Biochemist: How does a small helical binder hold a surface where nonpolar side chains lie among charged and polar ones? That is the problem posed by this nucleotidyltransferase domain-containing protein from Halobaculum.

The target sequence is: MGLSATQETVLDELVGRVPDGVTWCVFGSAAAALHGHDVEPSDIDVFTTEAGAERIRSVFPDAFVGTKELGVSQIDEYRMRGEEVEVVYSVSAKGNQEPLVDLADSEIGSSDGRGVPVLPVRPLVAAYRAMGKHDTAAELAEWFGIESD

The starting minibinder is: SKSRKELAFERFVASMERLARRFERRRRELRERRKSPDDDREEYELDLEFEQQMFELWVEYRKALQ

Here is the predicted structure of the unmutated complex.
């Protein structure tokens, strides 16, 4: 199995304590592990909105370590039960983020059975390709049987 | 006929794959144009831009599931 027991506990805490009105999604190697890939994530990557990030900071104030800025993107860093969690969001002057209140009616769905919102496998592979991580993308595509024919 | 959920998922996947190909091309062009040691920062910023647009596609997908 890819996720550690502690990482699973951290994910359960995120699901249990992040309010339903916050839209967020696990991506990166933790998402791959949630789909069943044999990988041991070093951290848990989450993306959300600016408003979602503010709510997550308010829920886990003691775990919050700090924020890194890169252009219009922000990364909030947390340490939860010794595990690193990175929450990625944009603070955009372009105004291209819509309020996630309109999505509050959606049930938080997950492919892993514990309610963790997770990026599906095909988009995850595409994301790795886009970020230049072609060896990782090919490994995932082979593991999950996603080949172009 | 395809359900609303199936159409939304297919649209999301197709959009993600198009976005990924666009960013693969932009990364390649960035590398060809910029041969300075300072180019690594621009690639990191490109990755963050990709993640933002991916999240926008995720939001649209989740809306379509309503």
């Amino acid at each position: 199995m890819g996720l550690s027991a502690t990482q699973e506990t951290v994910l359960d805490e995120l699901v249990g304590r992040v309010p339903d009105g916050v839209t967020w999604c696990v991506f990166g190697s933790a998402a791959a592990a949630l789909h069943g890939h044999d990988v041991e994530p070093s951290d848990i990557d989450v993306f959300t909105t600016e408003a979602g990030a503010e709510r997550i900071r308010s829920v886990f104030p003691d775990a919050f370590v700090g924020t890194k800025e890169l252009g219009v993107s922000q990364i909030d860093e947390y340490r939860m039960r010794g595990e690193e969690v990175e929450v990625v969001y944009s603070v955009s002057a372009k105004g291209n983020q819509e309020p996630l209140v309109d999505l509050a009616d959606s049930e938080i769905g997950s492919s892993d059975g514990r309610g963790v919102p997770v990026l599906p496998v095909r988009p995850l592979v595409a994301a790795y390709r886009a970020m230049g991580k072609h060896d990782t993308a090919a490994e995932l595509a082979e593991w999950f049987g996603i080949e172009s024919d | 006929s395809k359900s609303r959920k199936e159409l939304a998922f297919e649209r999301f996947v197709a959009s993600m794959e198009r976005l990924a190909r666009r960013f693969e091309r932009r990364r390649r062009e960035l590398r060809e144009r910029r041969k300075s040691p300072d180019d690594d920062r621009e690639e990191y910023e490109l990755d963050l831009e990709f993640e933002q647009q991916m999240f926008e596609l995720w939001v649209e997908y989740r809306k379509a599931l309503q």

Structural biologist: The binder's first helix lies along a helical stretch of the target, from Arg122 to His134. Its second helix reaches across to strands and loops, including the target's Phe47, Leu70 and Ser90. All structures and effects on binding here are computed estimates, untested by experiment.

Biochemist: What does M16R/E60T do?

Structural biologist: Predicted affinity decreases. The binder's Met16 rests against the target's Pro123 and Ala126, while its Glu60 has no lasting contact. A charge on that nonpolar patch could be costly, but the new design has no reliable pose, and the changes cannot be separated.

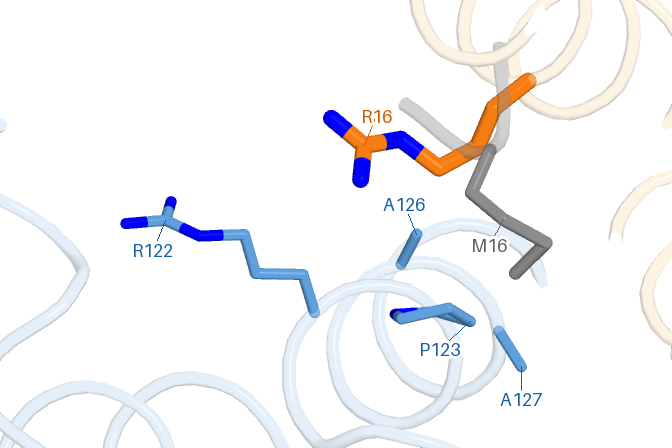
M16R near the target's Arg122, Pro123, Ala126 and Ala127, with the old side chain gray, the new one orange and target residues blue. In every panel, a dashed line is a polar contact in that particular model; the text follows the consensus of the predictions, so the two can differ.

Biochemist: And M16F alone?

Structural biologist: It ranks about the same. Phenylalanine keeps methionine's partners and adds the target's Leu119 and Ala127. However, the binder shifts and its Gln52 loses a hydrogen bond to the target's Ser90, so gains and losses may cancel.

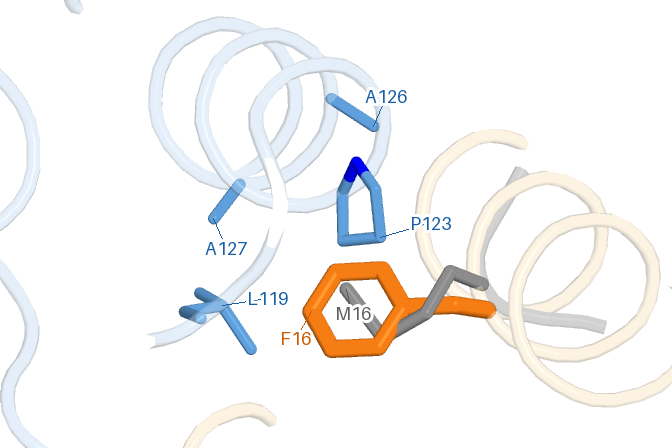
M16F with the target's Leu119, Pro123, Ala126 and Ala127.

Biochemist: What about E56L, on the second helix?

Structural biologist: Predicted affinity is essentially unchanged. Although the pose moves, neither glutamate nor leucine touches the target consistently, so the added hydrophobicity seems to go unused.

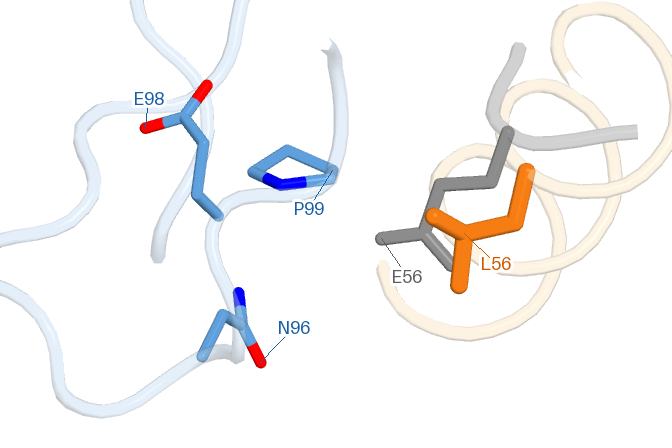
E56L with the target's Asn96, Glu98 and Pro99.

Biochemist: How does V59N fare?

Structural biologist: It brings a predicted loss. The binder's Val59 has no stable target contact, and the new pose is too uncertain to interpret. Asparagine is generally a poor helix former, which might matter.

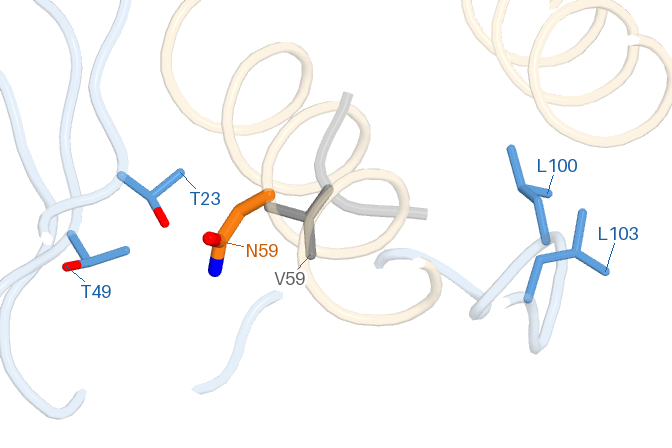
V59N with the target's Thr23, Thr49, Leu100 and Leu103.

Biochemist: What happens with F23D?

Structural biologist: The design ranks worse, with no dependable pose. The binder's Phe23 only grazes the target's Ala130, so contacts explain little. Replacing a large ring with a short carboxylate might disturb the binder's own packing.

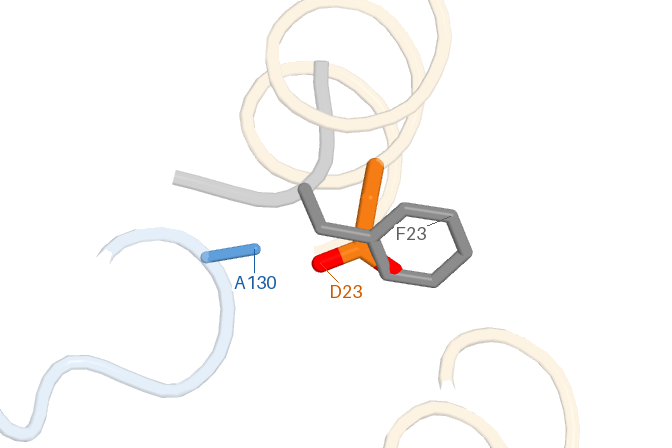
F23D beside the target's Ala130.

Biochemist: And D47Y?

Structural biologist: That is expected to reduce affinity. The binder's Asp47 just brushes the target's Met131. Tyrosine offers more surface, but the complex cannot be modeled reliably, leaving the cause open.

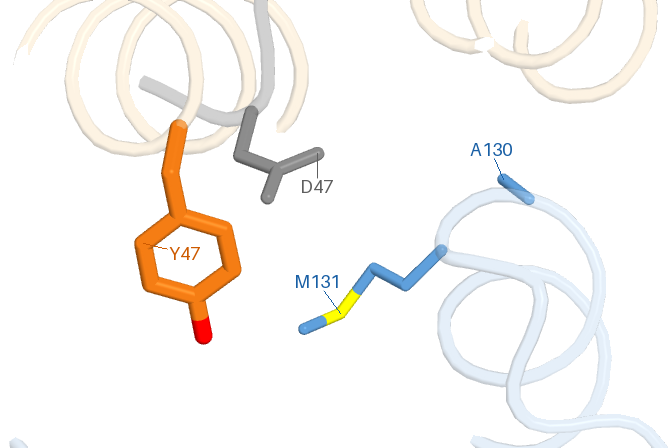
D47Y near the target's Ala130 and Met131.

Biochemist: What does the neighboring change, L48G, do?

Structural biologist: It gives a large predicted gain and becomes the parent sequence. The binder's Leu48 leans on the target's Leu70, whereas glycine lies lightly against Val72, Ser73 and Ser90. The binder resettles, its Glu51 hydrogen-bonding to the target's Ser73 and its Phe12 reaching Leu119. Glycine usually costs helix stability, so I infer that removing bulk allows a better fit that outweighs this.

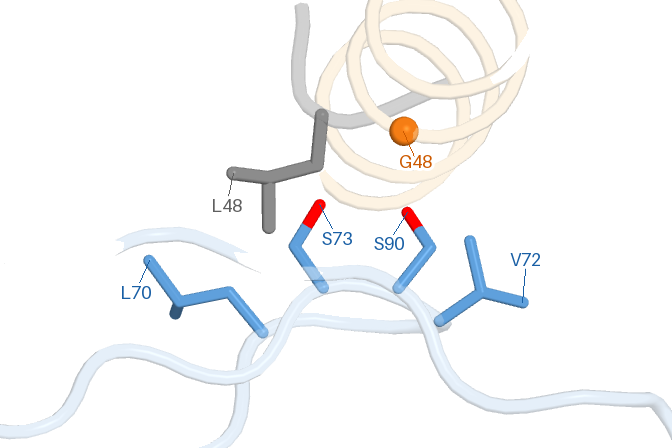
L48G with the target's Leu70, Val72, Ser73 and Ser90.

Biochemist: What does E56L do on this parent sequence?

Structural biologist: The ranking hardly moves. Leucine now meets the target's Gln97 and Pro99, where glutamate has no regular partner. But the pose shifts, and the binder's Phe55 leaves the target's Thr23, so the new contacts may simply replace others.

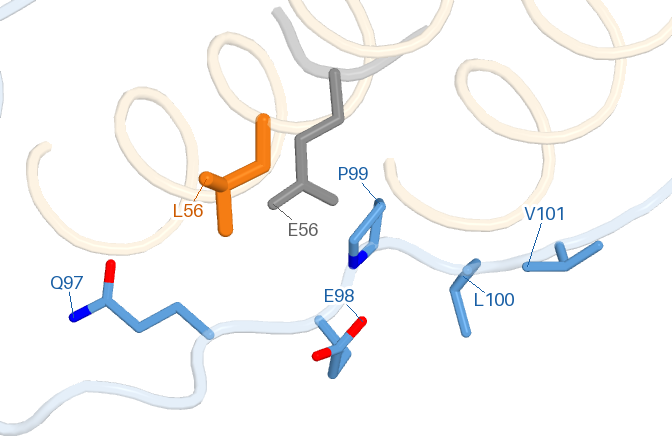
E56L along the target's loop from Gln97 to Val101.

Biochemist: Back on the first helix, what about V13M?

Structural biologist: Predicted affinity decreases sharply. Like valine, methionine touches the target's Arg122 and Pro123. Yet the binder's Phe12 loses the target's Leu119 and Pro120, and its Glu17 loses a salt bridge to Arg122. The longer side chain probably disrupts its neighbors' fit.

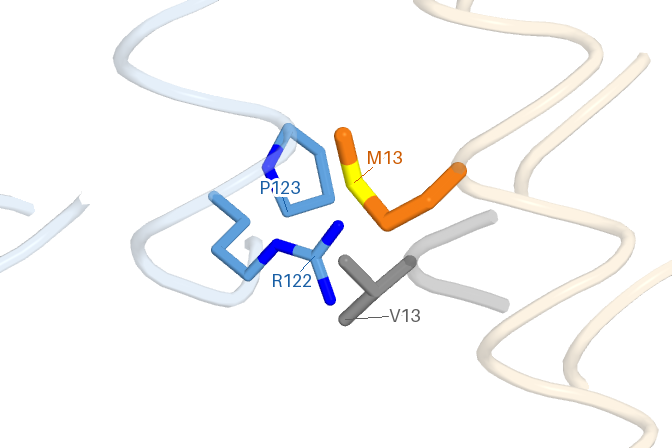
V13M against the target's Arg122 and Pro123.

Biochemist: And E56I?

Structural biologist: No real change in affinity is predicted. Isoleucine reaches the target's Gln97 and Pro99, as leucine does, and the pose again shifts. Neither hydrophobic residue earns a place in the parent sequence.

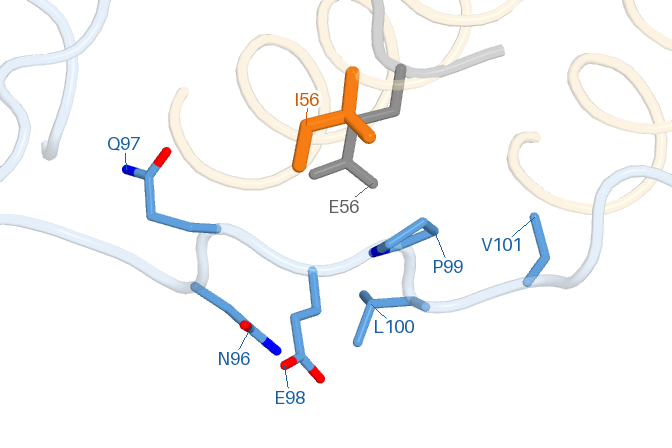
E56I along the target's loop from Asn96 to Val101.

Biochemist: How does E24T turn out?

Structural biologist: It ranks far worse. The binder's Glu24 lies against the target's Arg129 and His134, while the shorter threonine only skims Arg129 and Ala130. Both reach and a negative charge near arginine are lost, and either could matter.

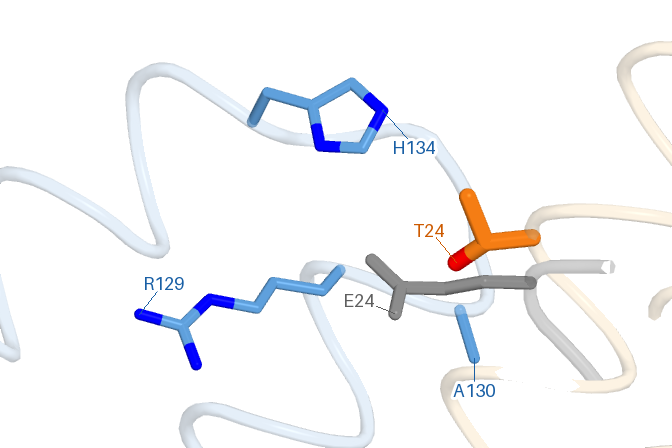
E24T with the target's Arg129, Ala130 and His134.

Biochemist: What about E24H at the same position?

Structural biologist: This too is a large predicted loss. Histidine makes only slight contact with the target's His134, and the binder's Glu17 salt bridge and Glu51 hydrogen bond disappear. Both replacements suggest that this spot prefers a long, acidic side chain.

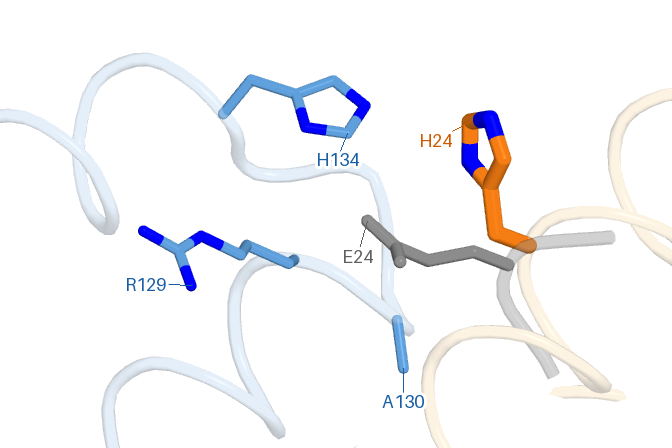
E24H with the target's Arg129, Ala130 and His134.

Biochemist: E51K reverses a charge. What follows?

Structural biologist: Predicted affinity increases greatly, and the change joins the parent sequence. The binder's Glu51 touches the target's Phe47 and hydrogen-bonds to Ser73; lysine instead lies against Phe27, Leu70 and Val88. These are all nonpolar, so its long hydrocarbon stem probably suits them better than a carboxylate does. Elsewhere, the binder's Glu10 gains a salt bridge to the target's Arg122.

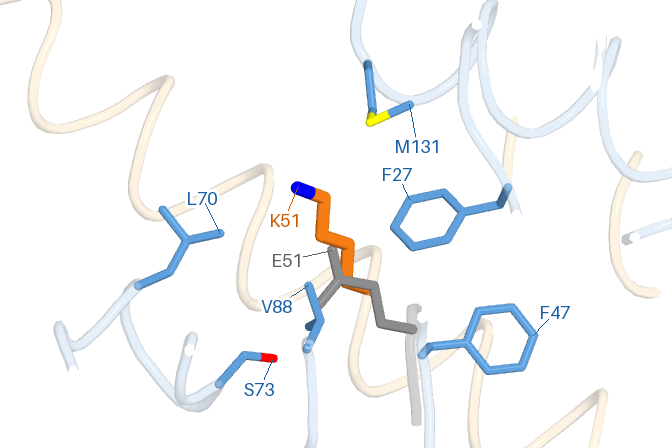
E51K among the target's Phe27, Phe47, Leu70, Ser73 and Val88.

Biochemist: What does Q53R/K63R do?

Structural biologist: The pair is expected to enhance affinity, and both are carried forward. Binder position 53 has no lasting target contact with either residue. At 63, lysine touches the target's Val101, whereas arginine forms a salt bridge with Glu98. That is a plausible source of the gain, though neither change is isolated.

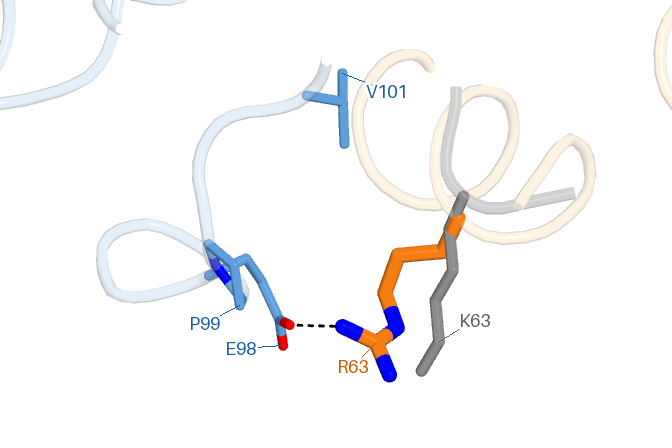
K63R with the target's Glu98, Pro99 and Val101.

Biochemist: And D47L/E56Q?

Structural biologist: The design ranks much worse. The binder's Leu47 contacts the target's Met131 more fully than aspartate does. Its Glu56, which in this parent sequence touches the target's Lys94, becomes a glutamine that merely grazes Leu100 and Val101. The pose shifts, drawing the binder's Met16 off Ala126 and Ala127. Either lost negative charge could contribute.

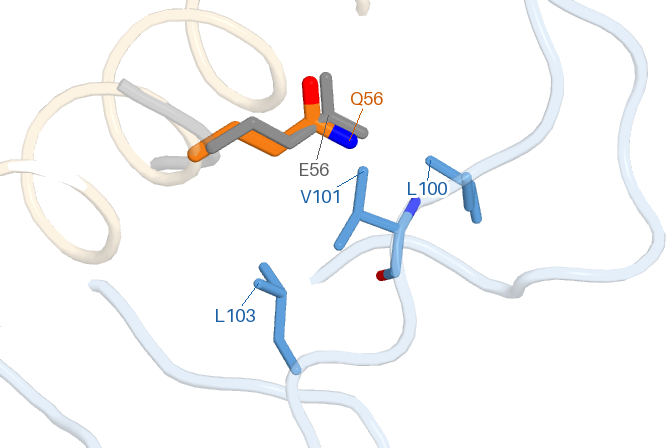
E56Q, with the old binder laid onto the new pose, near the target's Leu100, Val101 and Leu103.

Biochemist: How about M16F/Q52I?

Structural biologist: Predicted affinity decreases. The binder's Phe16 adds the target's Leu119 to methionine's contacts. Its Gln52 touches Val72 and hydrogen-bonds to Ser90 and Ser92, while isoleucine only rests on Ser90, and the pose moves. I suspect the lost hydrogen bonds, since M16F alone is neutral, but that comparison uses an earlier parent sequence.

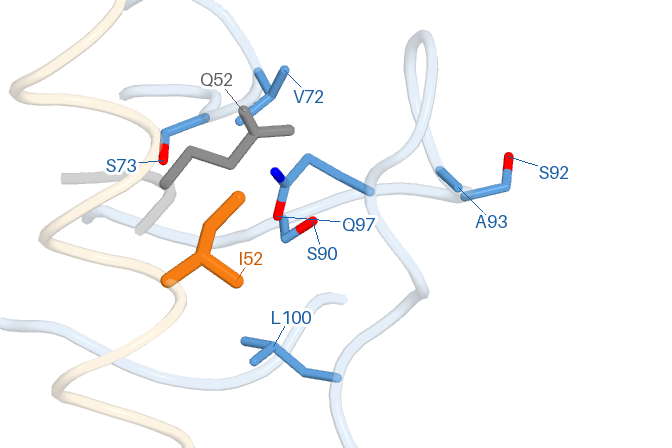
Q52I near the target's Val72, Ser73, Ser90 and Ser92.

Biochemist: What does A20T do?

Structural biologist: It produces a predicted loss. The binder's Ala20 sits against the target's Ala126 and Ala130. Threonine keeps both, adds Arg129 and hydrogen-bonds to the Ala126 backbone, and the binder's Glu24 even gains a salt bridge. Its Phe23 loses Ala130, but overall the contacts don't explain the result; threonine's branching may suit the helix poorly.

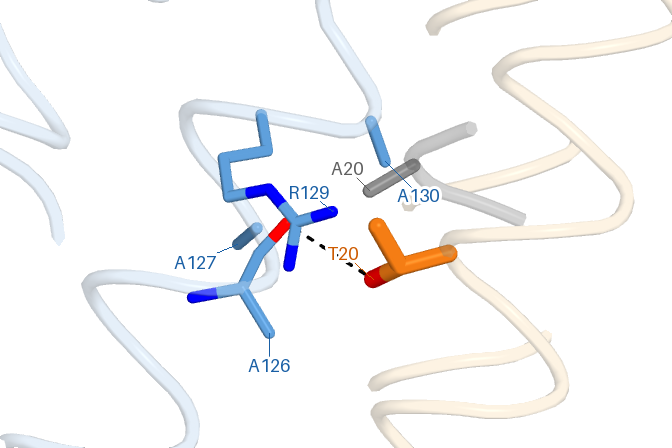
A20T with the target's Ala126, Ala127, Arg129 and Ala130.

Biochemist: And M16H?

Structural biologist: It ranks worse. Histidine reaches the target's Leu119 and hydrogen-bonds to the Pro123 backbone, but gives up methionine's contacts with Ala126 and Ala127. The binder shifts, and its Gln52 loses the bond to Ser92. This patch seems to prefer nonpolar side chains, which also fits phenylalanine being tolerated.

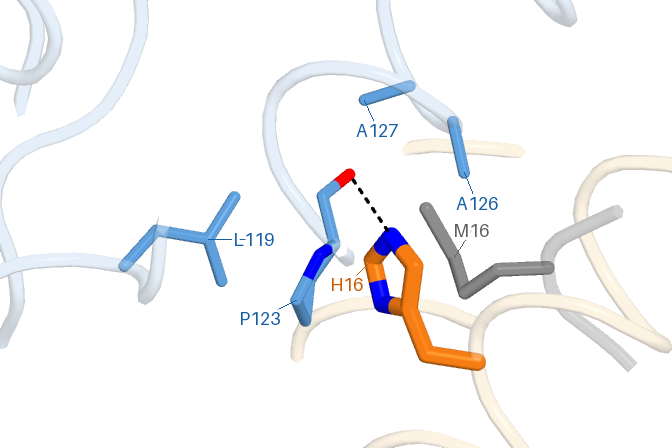
M16H with the target's Leu119, Pro123, Ala126 and Ala127.

Biochemist: Which design is best overall?

Structural biologist: The one carrying L48G/E51K/Q53R/K63R. It ranks far better than the start, and its interface is modeled with confidence.

Its sequence is: SKSRKELAFERFVASMERLARRFERRRRELRERRKSPDDDREEYELDGEFKQRMFELWVEYRRALQ

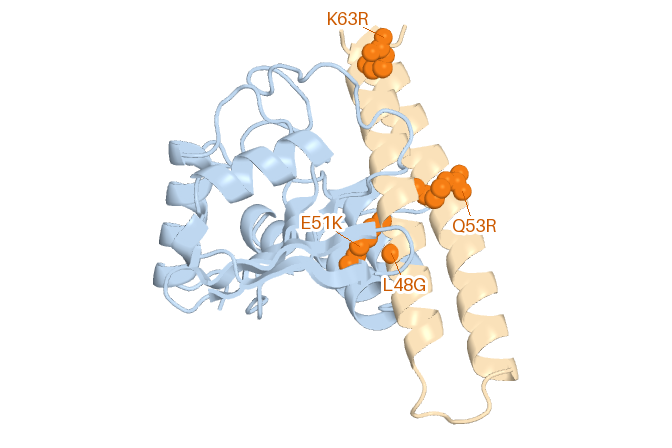
The whole final complex, with the target pale blue, the binder pale orange and the side chains that differ from the start as orange spheres.

Biochemist: So what does this target want from a binder?

Structural biologist: On the binder's first helix, the predictions favor nonpolar residues of matched size: Val13, Met16 and Ala20 along the target's Pro123, Ala126 and Ala130. Acidic residues flank them, Glu10 by the target's Arg122 and Glu24 by Arg129 and His134.

On the second helix, they favor glycine at 48, whose backbone hydrogen-bonds to the target's Ser73, and lysine at 51, lying across Phe27, Leu70 and Val88. With less certainty, they favor glutamine at 52 for the target's Ser90 and Ser92, and arginine at 63 for Glu98. The binder's Phe50, Met54, Phe55 and Trp58 supply broad hydrophobic contact, though no design varies them.

The predictions argue against bulk at binder positions 13 and 48, polar replacements at 16, 20, 23 and 59, and giving up Glu24. Both designs that replace the binder's Asp47 rank worse, and hydrophobic residues at 56 bring no benefit. An added contact appears worthwhile only when the rest of the binder still fits.